Biochemist: The target is a SecA family profile domain-containing protein from Bacteroidota.

Target sequence: MIGAISKLFGGNKSEKDVKKITPQVEKINRFFTEYQSLSNDELRNKTNEFKQRIASHLTAIDNQINDKKTAAEELPIADINGRDIIYKEIDDLKKERDSQLEVVLLEILPESFAVVKETSRRFKENSTLECTATELDKALAVKKR

Starting minibinder: MRRRRRERDERRRRRREEKWRRLTYRLVVFIVNDDDDGDGSEEDVIDMFEFAALFWDMLMKDP

Structure prediction before any mutation:
Amino acid sequence: MIGAISKLFGGNKSEKDVKKITPQVEKINRFFTEYQSLSNDELRNKTNEFKQRIASHLTAIDNQINDKKTAAEELPIADINGRDIIYKEIDDLKKERDSQLEVVLLEILPESFAVVKETSRRFKENSTLECTATELDKALAVKKR
Amino acid sequence: MRRRRRERDERRRRRREEKWRRLTYRLVVFIVNDDDDGDGSEEDVIDMFEFAALFWDMLMKDP
């Protein structure tokens, strides 16, 4: 654990990481300030909002992949070449899906860390905070024992 | 054949998760050390990292 912290303070490769991280930290702090005014329920709902943004961003390409899978299953068993072409197309779509996922995850990244940072602040202030249990809230309660 | 594709998909997913886990850890250390309230402690880094890792796991789960 401690050794991983030292990597951020040393070496030439950590300078490239710092350059990538600094703009994200600035965004995190802006969202952190904004999120302090949210109710506990509004803050928890951010997780669902992020999930919906990811799913919505990927819906078109997921539909294309599913359509290709269906087309491959509808081919005659003897049509080996046709099935092979479709699976190559599916592989290409999966690579594009990973690229689209990275884009939306980078967009959500500072917002998600702001949620985590504000949630941590509230738990430190209110050890008796009453909330509807979520997987995140359950994990935090276990850790604070 | 289908098994090989599933294994390839799983490796691709794991590689992405490793990249995001590394980035998450570096951001957590920066955030903890950037707070005015105090020094970045090892326990604060661990607590926030586990927070963020659980959050990302929830986001990355397929519906």

All structures and binding outcomes here are computed predictions, not measurements.

How does the binder fare with D9S, L27Y and N33G?

Structural biologist: In its first helix, Asp9 forms a salt bridge with target Lys94, Leu27 packs against target Ile21, Leu109 and Phe113, and Asn33 has no steady partner. The variant ranks worse, with no reliable pose. Tyrosine may crowd that hydrophobic patch, though the lost charge could also matter.

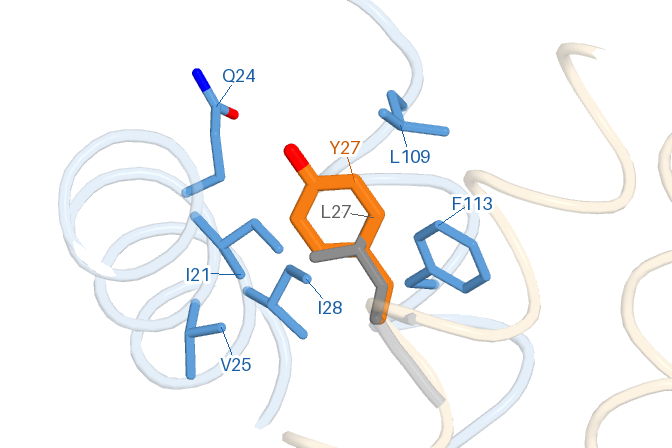
L27Y near target Ile21, Leu109 and Phe113, with the old side chain gray, the new one orange and target residues blue. In every panel, a dashed line is a polar contact in that particular model; the text follows the consensus of the predictions, so the two can differ.

Biochemist: What about D44E, I46R and A52N, in the second helix?

Structural biologist: Asp44 grazes target Lys124, Ile46 has no regular contact, and Ala52 rests on target Phe113. Predicted binding is essentially unchanged. Asn52 reaches target Phe113 and Val116, while the other two make no lasting contact, which may explain their tolerance.

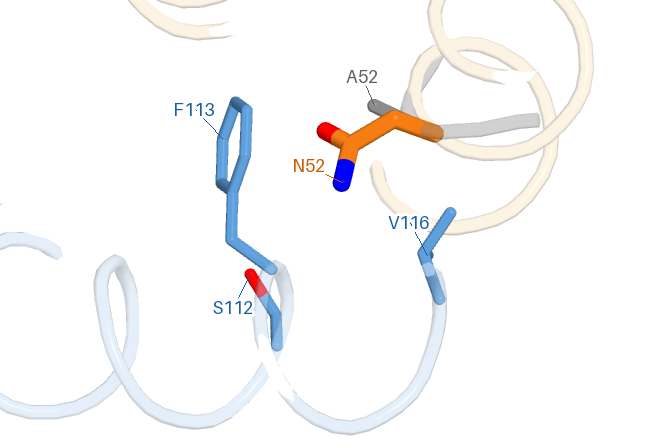
A52N beside target Ser112, Phe113 and Val116.

Biochemist: And I31Q alone?

Structural biologist: Ile31 lies against target Ile28, Phe113 and Lys117. Predicted binding is reduced, and the placement becomes uncertain. With these neighbors, polar glutamine probably cannot make up for isoleucine's packing.

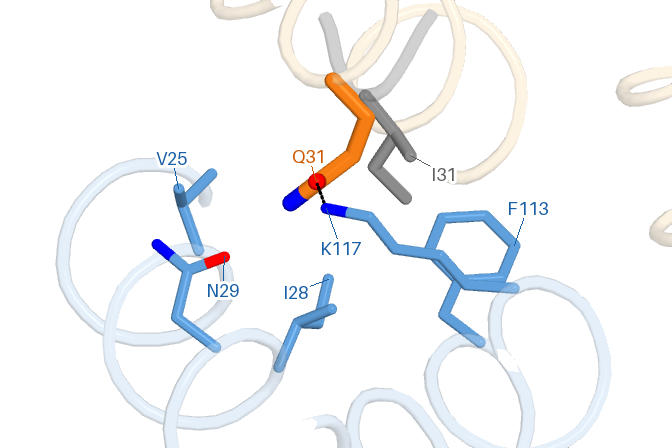
I31Q among target Ile28, Asn29, Phe113 and Lys117.

Biochemist: What happens with R16K and F55R?

Structural biologist: Arg16 pairs with target Asp98 and touches Leu101. Phe55 nestles among target Thr47, Phe50, Ser112, Val115 and Val116. This ranks worse and yields no trustworthy pose. Burying a charge in that largely nonpolar pocket is a likely cost, though the changes aren't separated.

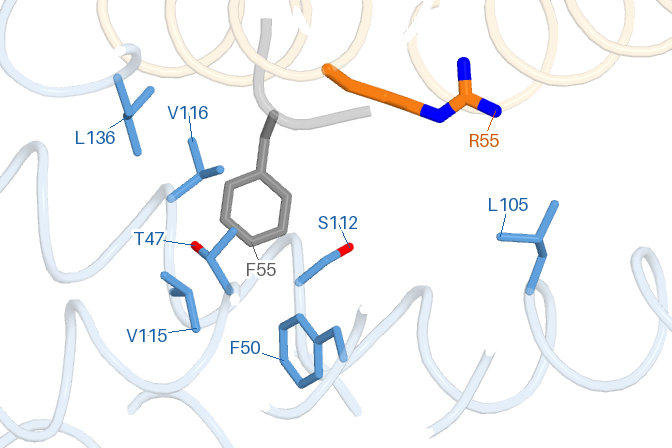
F55R, laid onto the earlier design's pose, near target Thr47, Phe50, Val115 and Val116.

Biochemist: How about E17R with L27I?

Structural biologist: The binder's Glu17 has no steady partner, and Leu27 touches target Ile21, Leu109 and Phe113. Predicted binding is improved, making this the working design. Ile27 keeps Leu109 and Phe113, and Arg17 stays unpaired. The contacts don't explain the gain.

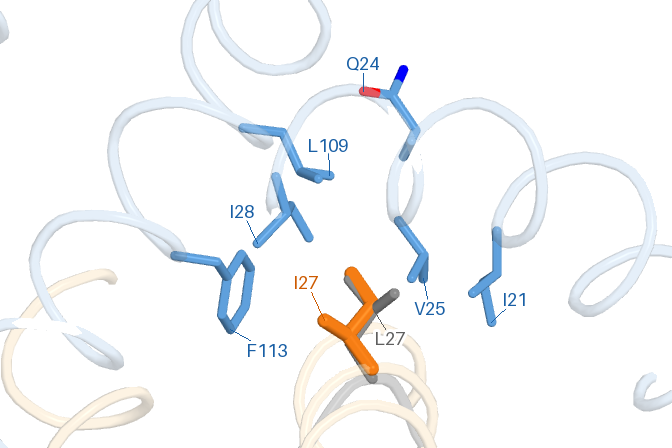
L27I facing target Ile21, Leu109 and Phe113.

Biochemist: What do K19F and L23F do?

Structural biologist: Lys19 bridges to target Glu102, while Leu23 currently makes no consistent contact. The pair ranks worse, without a dependable pose. Phenylalanine cannot form that salt bridge, and the added bulk may fit poorly.

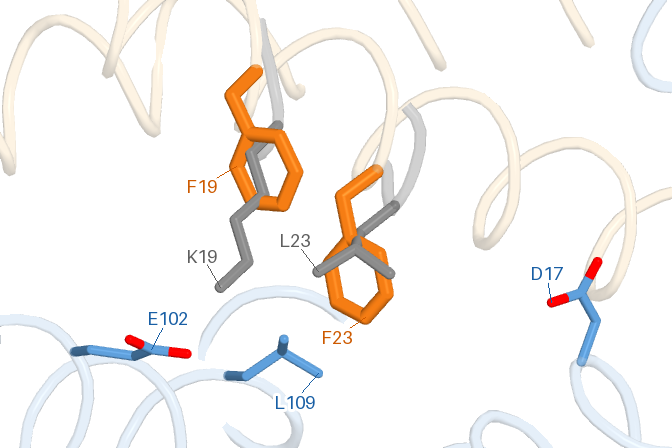
L23F and K19F with target Asp17, Glu102 and Leu109.

Biochemist: Suppose R8E and D9E accompany I31Q?

Structural biologist: Arg8 and Asp9 pair with target Asp91 and Lys94, and Ile31 still meets target Ile28, Phe113 and Lys117. Predicted binding is reduced. Glu9 keeps its bridge and Gln31 hydrogen-bonds to Lys117, but Glu8 loses Asp91. Like charges may repel there, adding to the lost isoleucine packing.

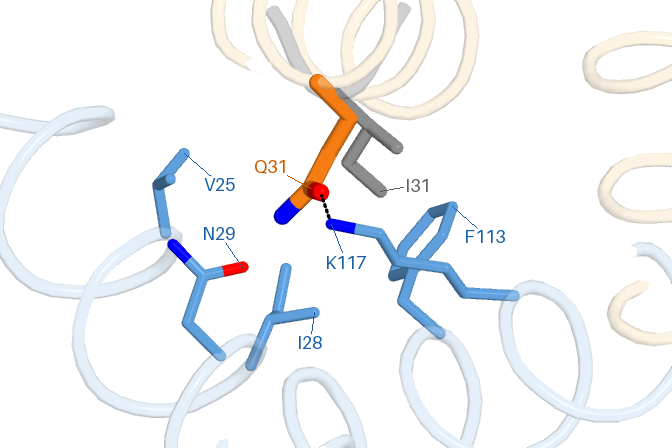
I31Q near target Ile28, Phe113 and Lys117.

Biochemist: And I27T with V28E?

Structural biologist: Ile27 sits on target Leu109 and Phe113, and Val28 just brushes that ring. The variant ranks far worse, and no pose is convincing. Shrinking a hydrophobic side chain and adding a charge beside it probably suits this oily surface badly.

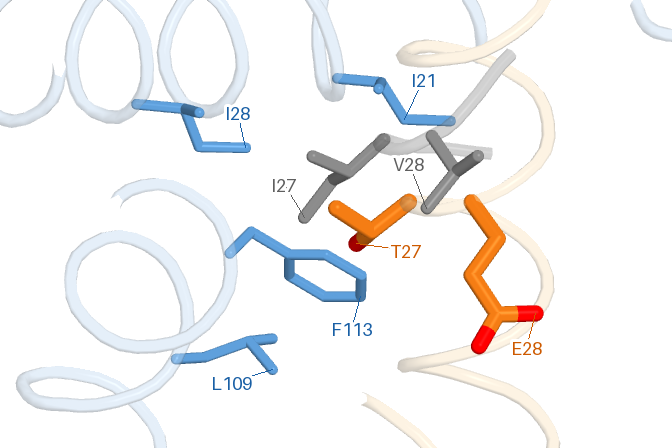
I27T and V28E opposite target Ile21, Ile28, Leu109 and Phe113.

Biochemist: What comes of K19R and R26K?

Structural biologist: Lys19 pairs with target Glu102, and Arg26 leans on target Ile21. This ranks better, so both changes carry forward. Arg19 retains its bridge, while Lys26 keeps Ile21 and adds a salt bridge to target Asp17. That pairing plausibly helps, though neither change appears alone.

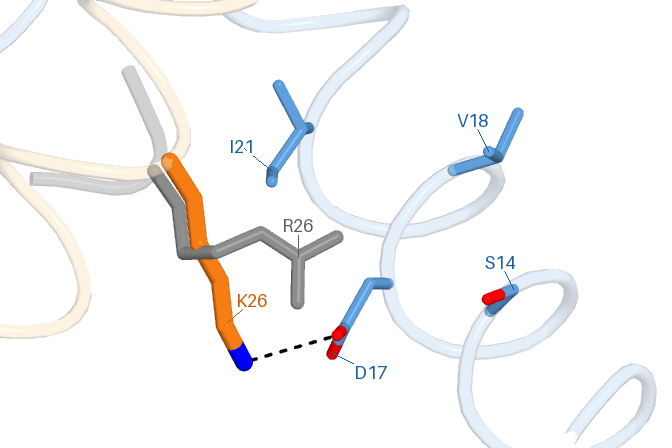
R26K beside target Asp17 and Ile21.

Biochemist: How does V28L fare?

Structural biologist: Val28 only skims target Phe113. With leucine, predicted binding is reduced. Leu28 now packs against the ring, but the binder's Trp56 loses its contact there. A larger side chain may disturb the surrounding fit.

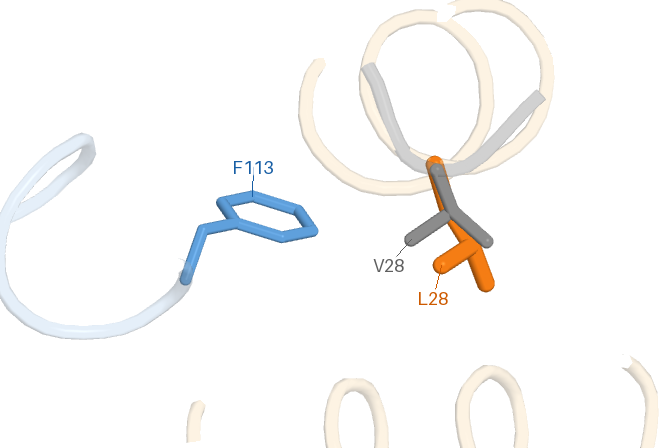
V28L next to target Phe113.

Biochemist: And F55P?

Structural biologist: Phe55 contacts target Thr47, Phe50, Ser112 and Val115. Predicted binding is greatly reduced, with no credible pose. Proline removes the aromatic ring and lacks the backbone hydrogen a helix needs, so packing and fold may both suffer.

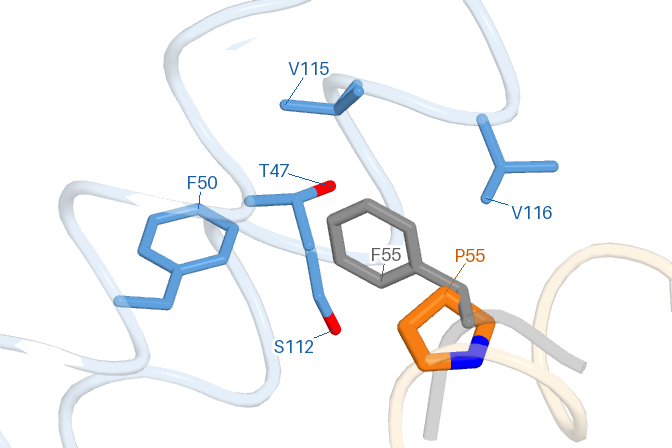
F55P among target Thr47, Phe50, Ser112 and Val115.

Biochemist: What about T24I?

Structural biologist: Thr24 rests against target Phe113. The change ranks better and joins the working design. Ile24 keeps that contact, the binder's Val28 gains it and Trp56 loses it, while binder Phe55 reaches target Val116. Replacing a hydroxyl with hydrocarbon probably suits the nonpolar surface.

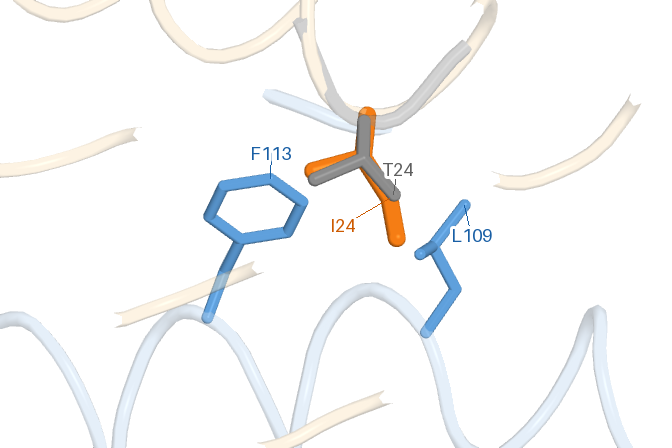
T24I by target Leu109 and Phe113.

Biochemist: What follows from R5M and E42D?

Structural biologist: Arg5 lies along target Tyr87, and Glu42 has no stable contact. The ranking is about level, so neither is kept. Met5 still touches Tyr87 and Asp42 remains free, suggesting that this packing needs no charge.

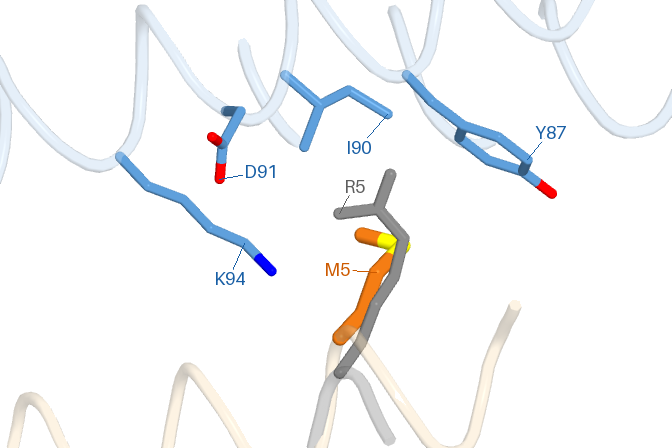
R5M near target Tyr87, Asp91 and Lys94.

Biochemist: And V28L together with N33S?

Structural biologist: Val28 now packs against target Phe113, and Asn33 grazes target Leu8. This ranks far worse. Ser33 hydrogen-bonds to target Lys13, but Leu28 hardly reaches Phe113, and the binder's Ala52 loses that ring. Leucine may again upset the fit, though the contacts don't explain so large a drop.

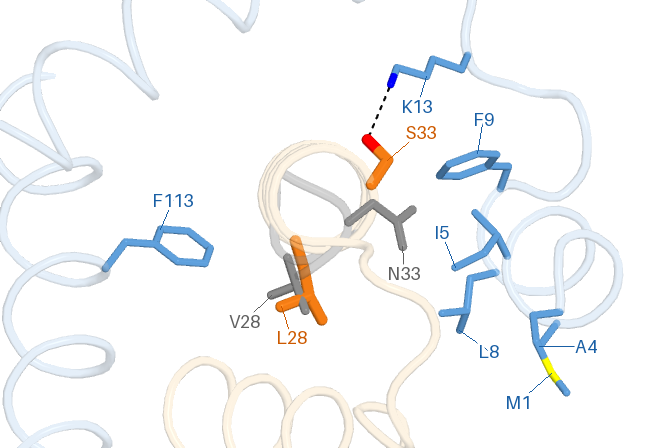
N33S and V28L with target Leu8, Lys13 and Phe113.

Biochemist: How do D9G, R16I and E42K do?

Structural biologist: Asp9 bridges to target Lys94, Arg16 meets target Asp98 and Leu101, and Glu42 is unpaired. Predicted binding is reduced. Gly9 and Lys42 hold nothing steadily, Ile16 touches target Asp98 and Glu102 without balancing their charge, and binder Arg8 loses target Asp91. The lost salt bridges are a likely cause.

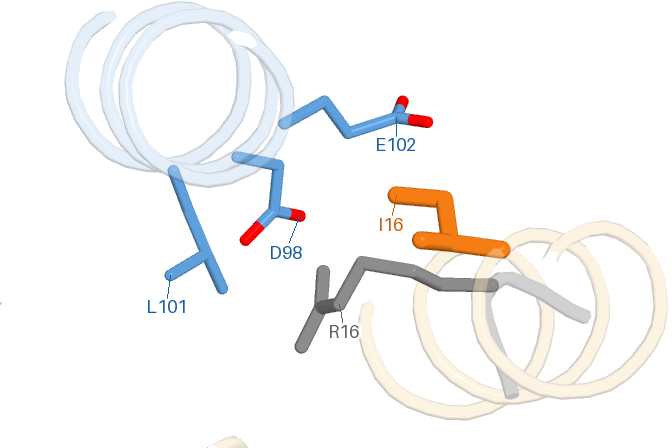
R16I facing target Asp98, Leu101 and Glu102.

Biochemist: What about V28S, I31Q and A52V?

Structural biologist: All three old residues touch target Phe113, and Ala52 also meets target Val116. Predicted binding is improved, and all three enter the working design. Val52 keeps both contacts, Ser28 barely reaches the ring, and Gln31 packs against target Ile28 and Lys117 while hydrogen-bonding to target Asn29. Since I31Q ranks worse alone in the starting design, its value seems to depend on context. Perhaps a smaller residue 28 and a fuller residue 52 let the helices settle differently.

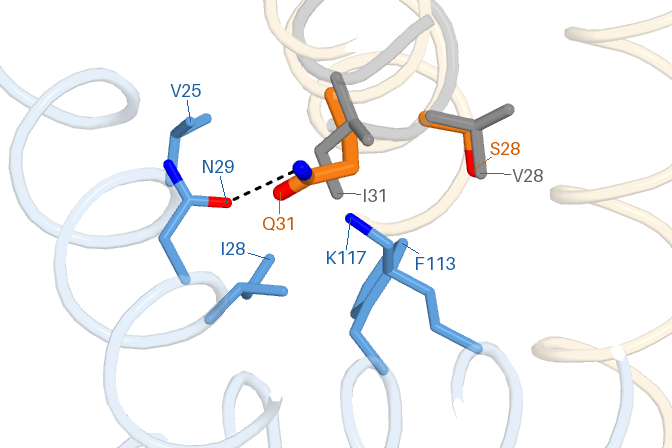
I31Q and V28S near target Ile28, Asn29, Phe113 and Lys117.

Biochemist: And M48L with W56M?

Structural biologist: Met48 touches target Phe113 and Lys117, while Trp56 spans target Leu105, Ile108, Leu109 and Ser112. Predicted binding stays about the same, and neither is adopted. Leu48 keeps Phe113, and Met56 keeps Leu105 and Leu109. Preserving that central hydrophobic packing may be enough.

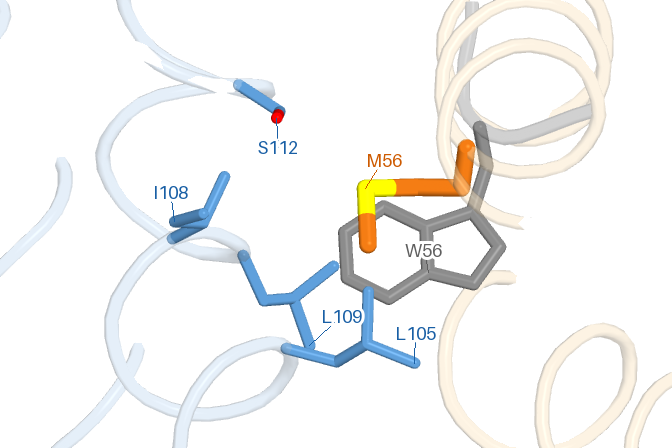
W56M against target Leu105, Ile108, Leu109 and Ser112.

Biochemist: What happens with R16K, F30Y and M48E?

Structural biologist: Arg16 contacts target Asp98 and Leu101, Phe30 covers target Ile5, Val18 and Ile21, and Met48 meets target Phe113 and Lys117. The variant ranks worse. Tyr30 hydrogen-bonds to target Thr22 but leaves Ile5 and Val18. Glu48 bridges to Lys117, and Lys16 keeps Asp98 but loses Leu101. The binder's Arg8 and Asp9 also lose their salt bridges, so the new polar contacts probably fail to repay the losses.

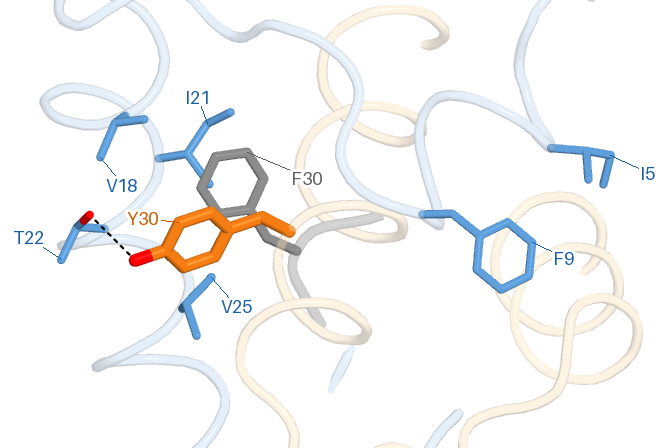
F30Y among target Ile5, Val18, Ile21, Thr22 and Val25.

Biochemist: Which design is best overall?

Structural biologist: The one carrying E17R, K19R, T24I, R26K, L27I, V28S, I31Q and A52V. It ranks far better than the start, and its predicted interface is confident.

Its sequence: MRRRRRERDERRRRRRRERWRRLIYKISVFQVNDDDDGDGSEEDVIDMFEFVALFWDMLMKDP

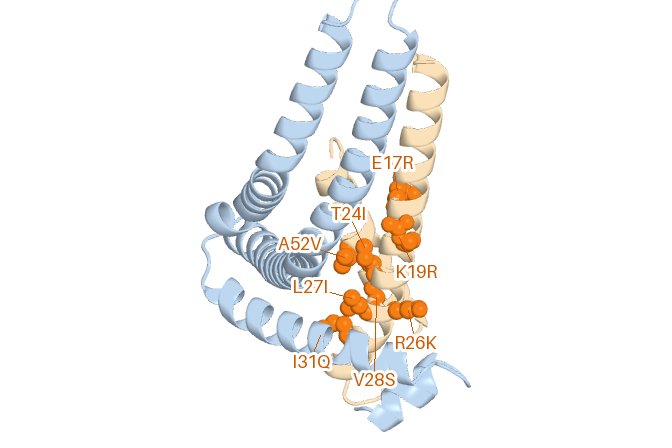
The whole final complex, with the target pale blue, the binder pale orange and side chains that differ from the start as orange spheres.

Biochemist: So what does this target want from a binder?

Structural biologist: The predictions favor a hydrophobic center flanked by matched charges. The binder's Trp20, Ile24, Ile27, Val52 and Trp56 cover the target surface formed by Leu105, Leu109, Phe113 and Val116, with methionine tolerated at 56. Binder Phe55 fills the pocket by target Phe50 and Val115, and binder Phe30 covers target Ile5, Val18 and Ile21.

Around that center, the predictions favor positive binder residues at 8, 16, 19 and 26, facing target Asp91, Asp98, Glu102 and Asp17. Binder Arg12 also pairs with Asp98, while Asp9 and Asp35 meet target Lys94 and Lys117, though none of these pairings is assessed alone. Glutamine at binder position 31 is favored only in the variant that also has Ser28 and Val52.

On the binder, the predictions argue against proline at 55 and leucine at 28. Less certainly, since other changes accompany them, they disfavor arginine at 55, tyrosine or threonine at 27, glutamate at 28, and removing the first helix's salt bridges.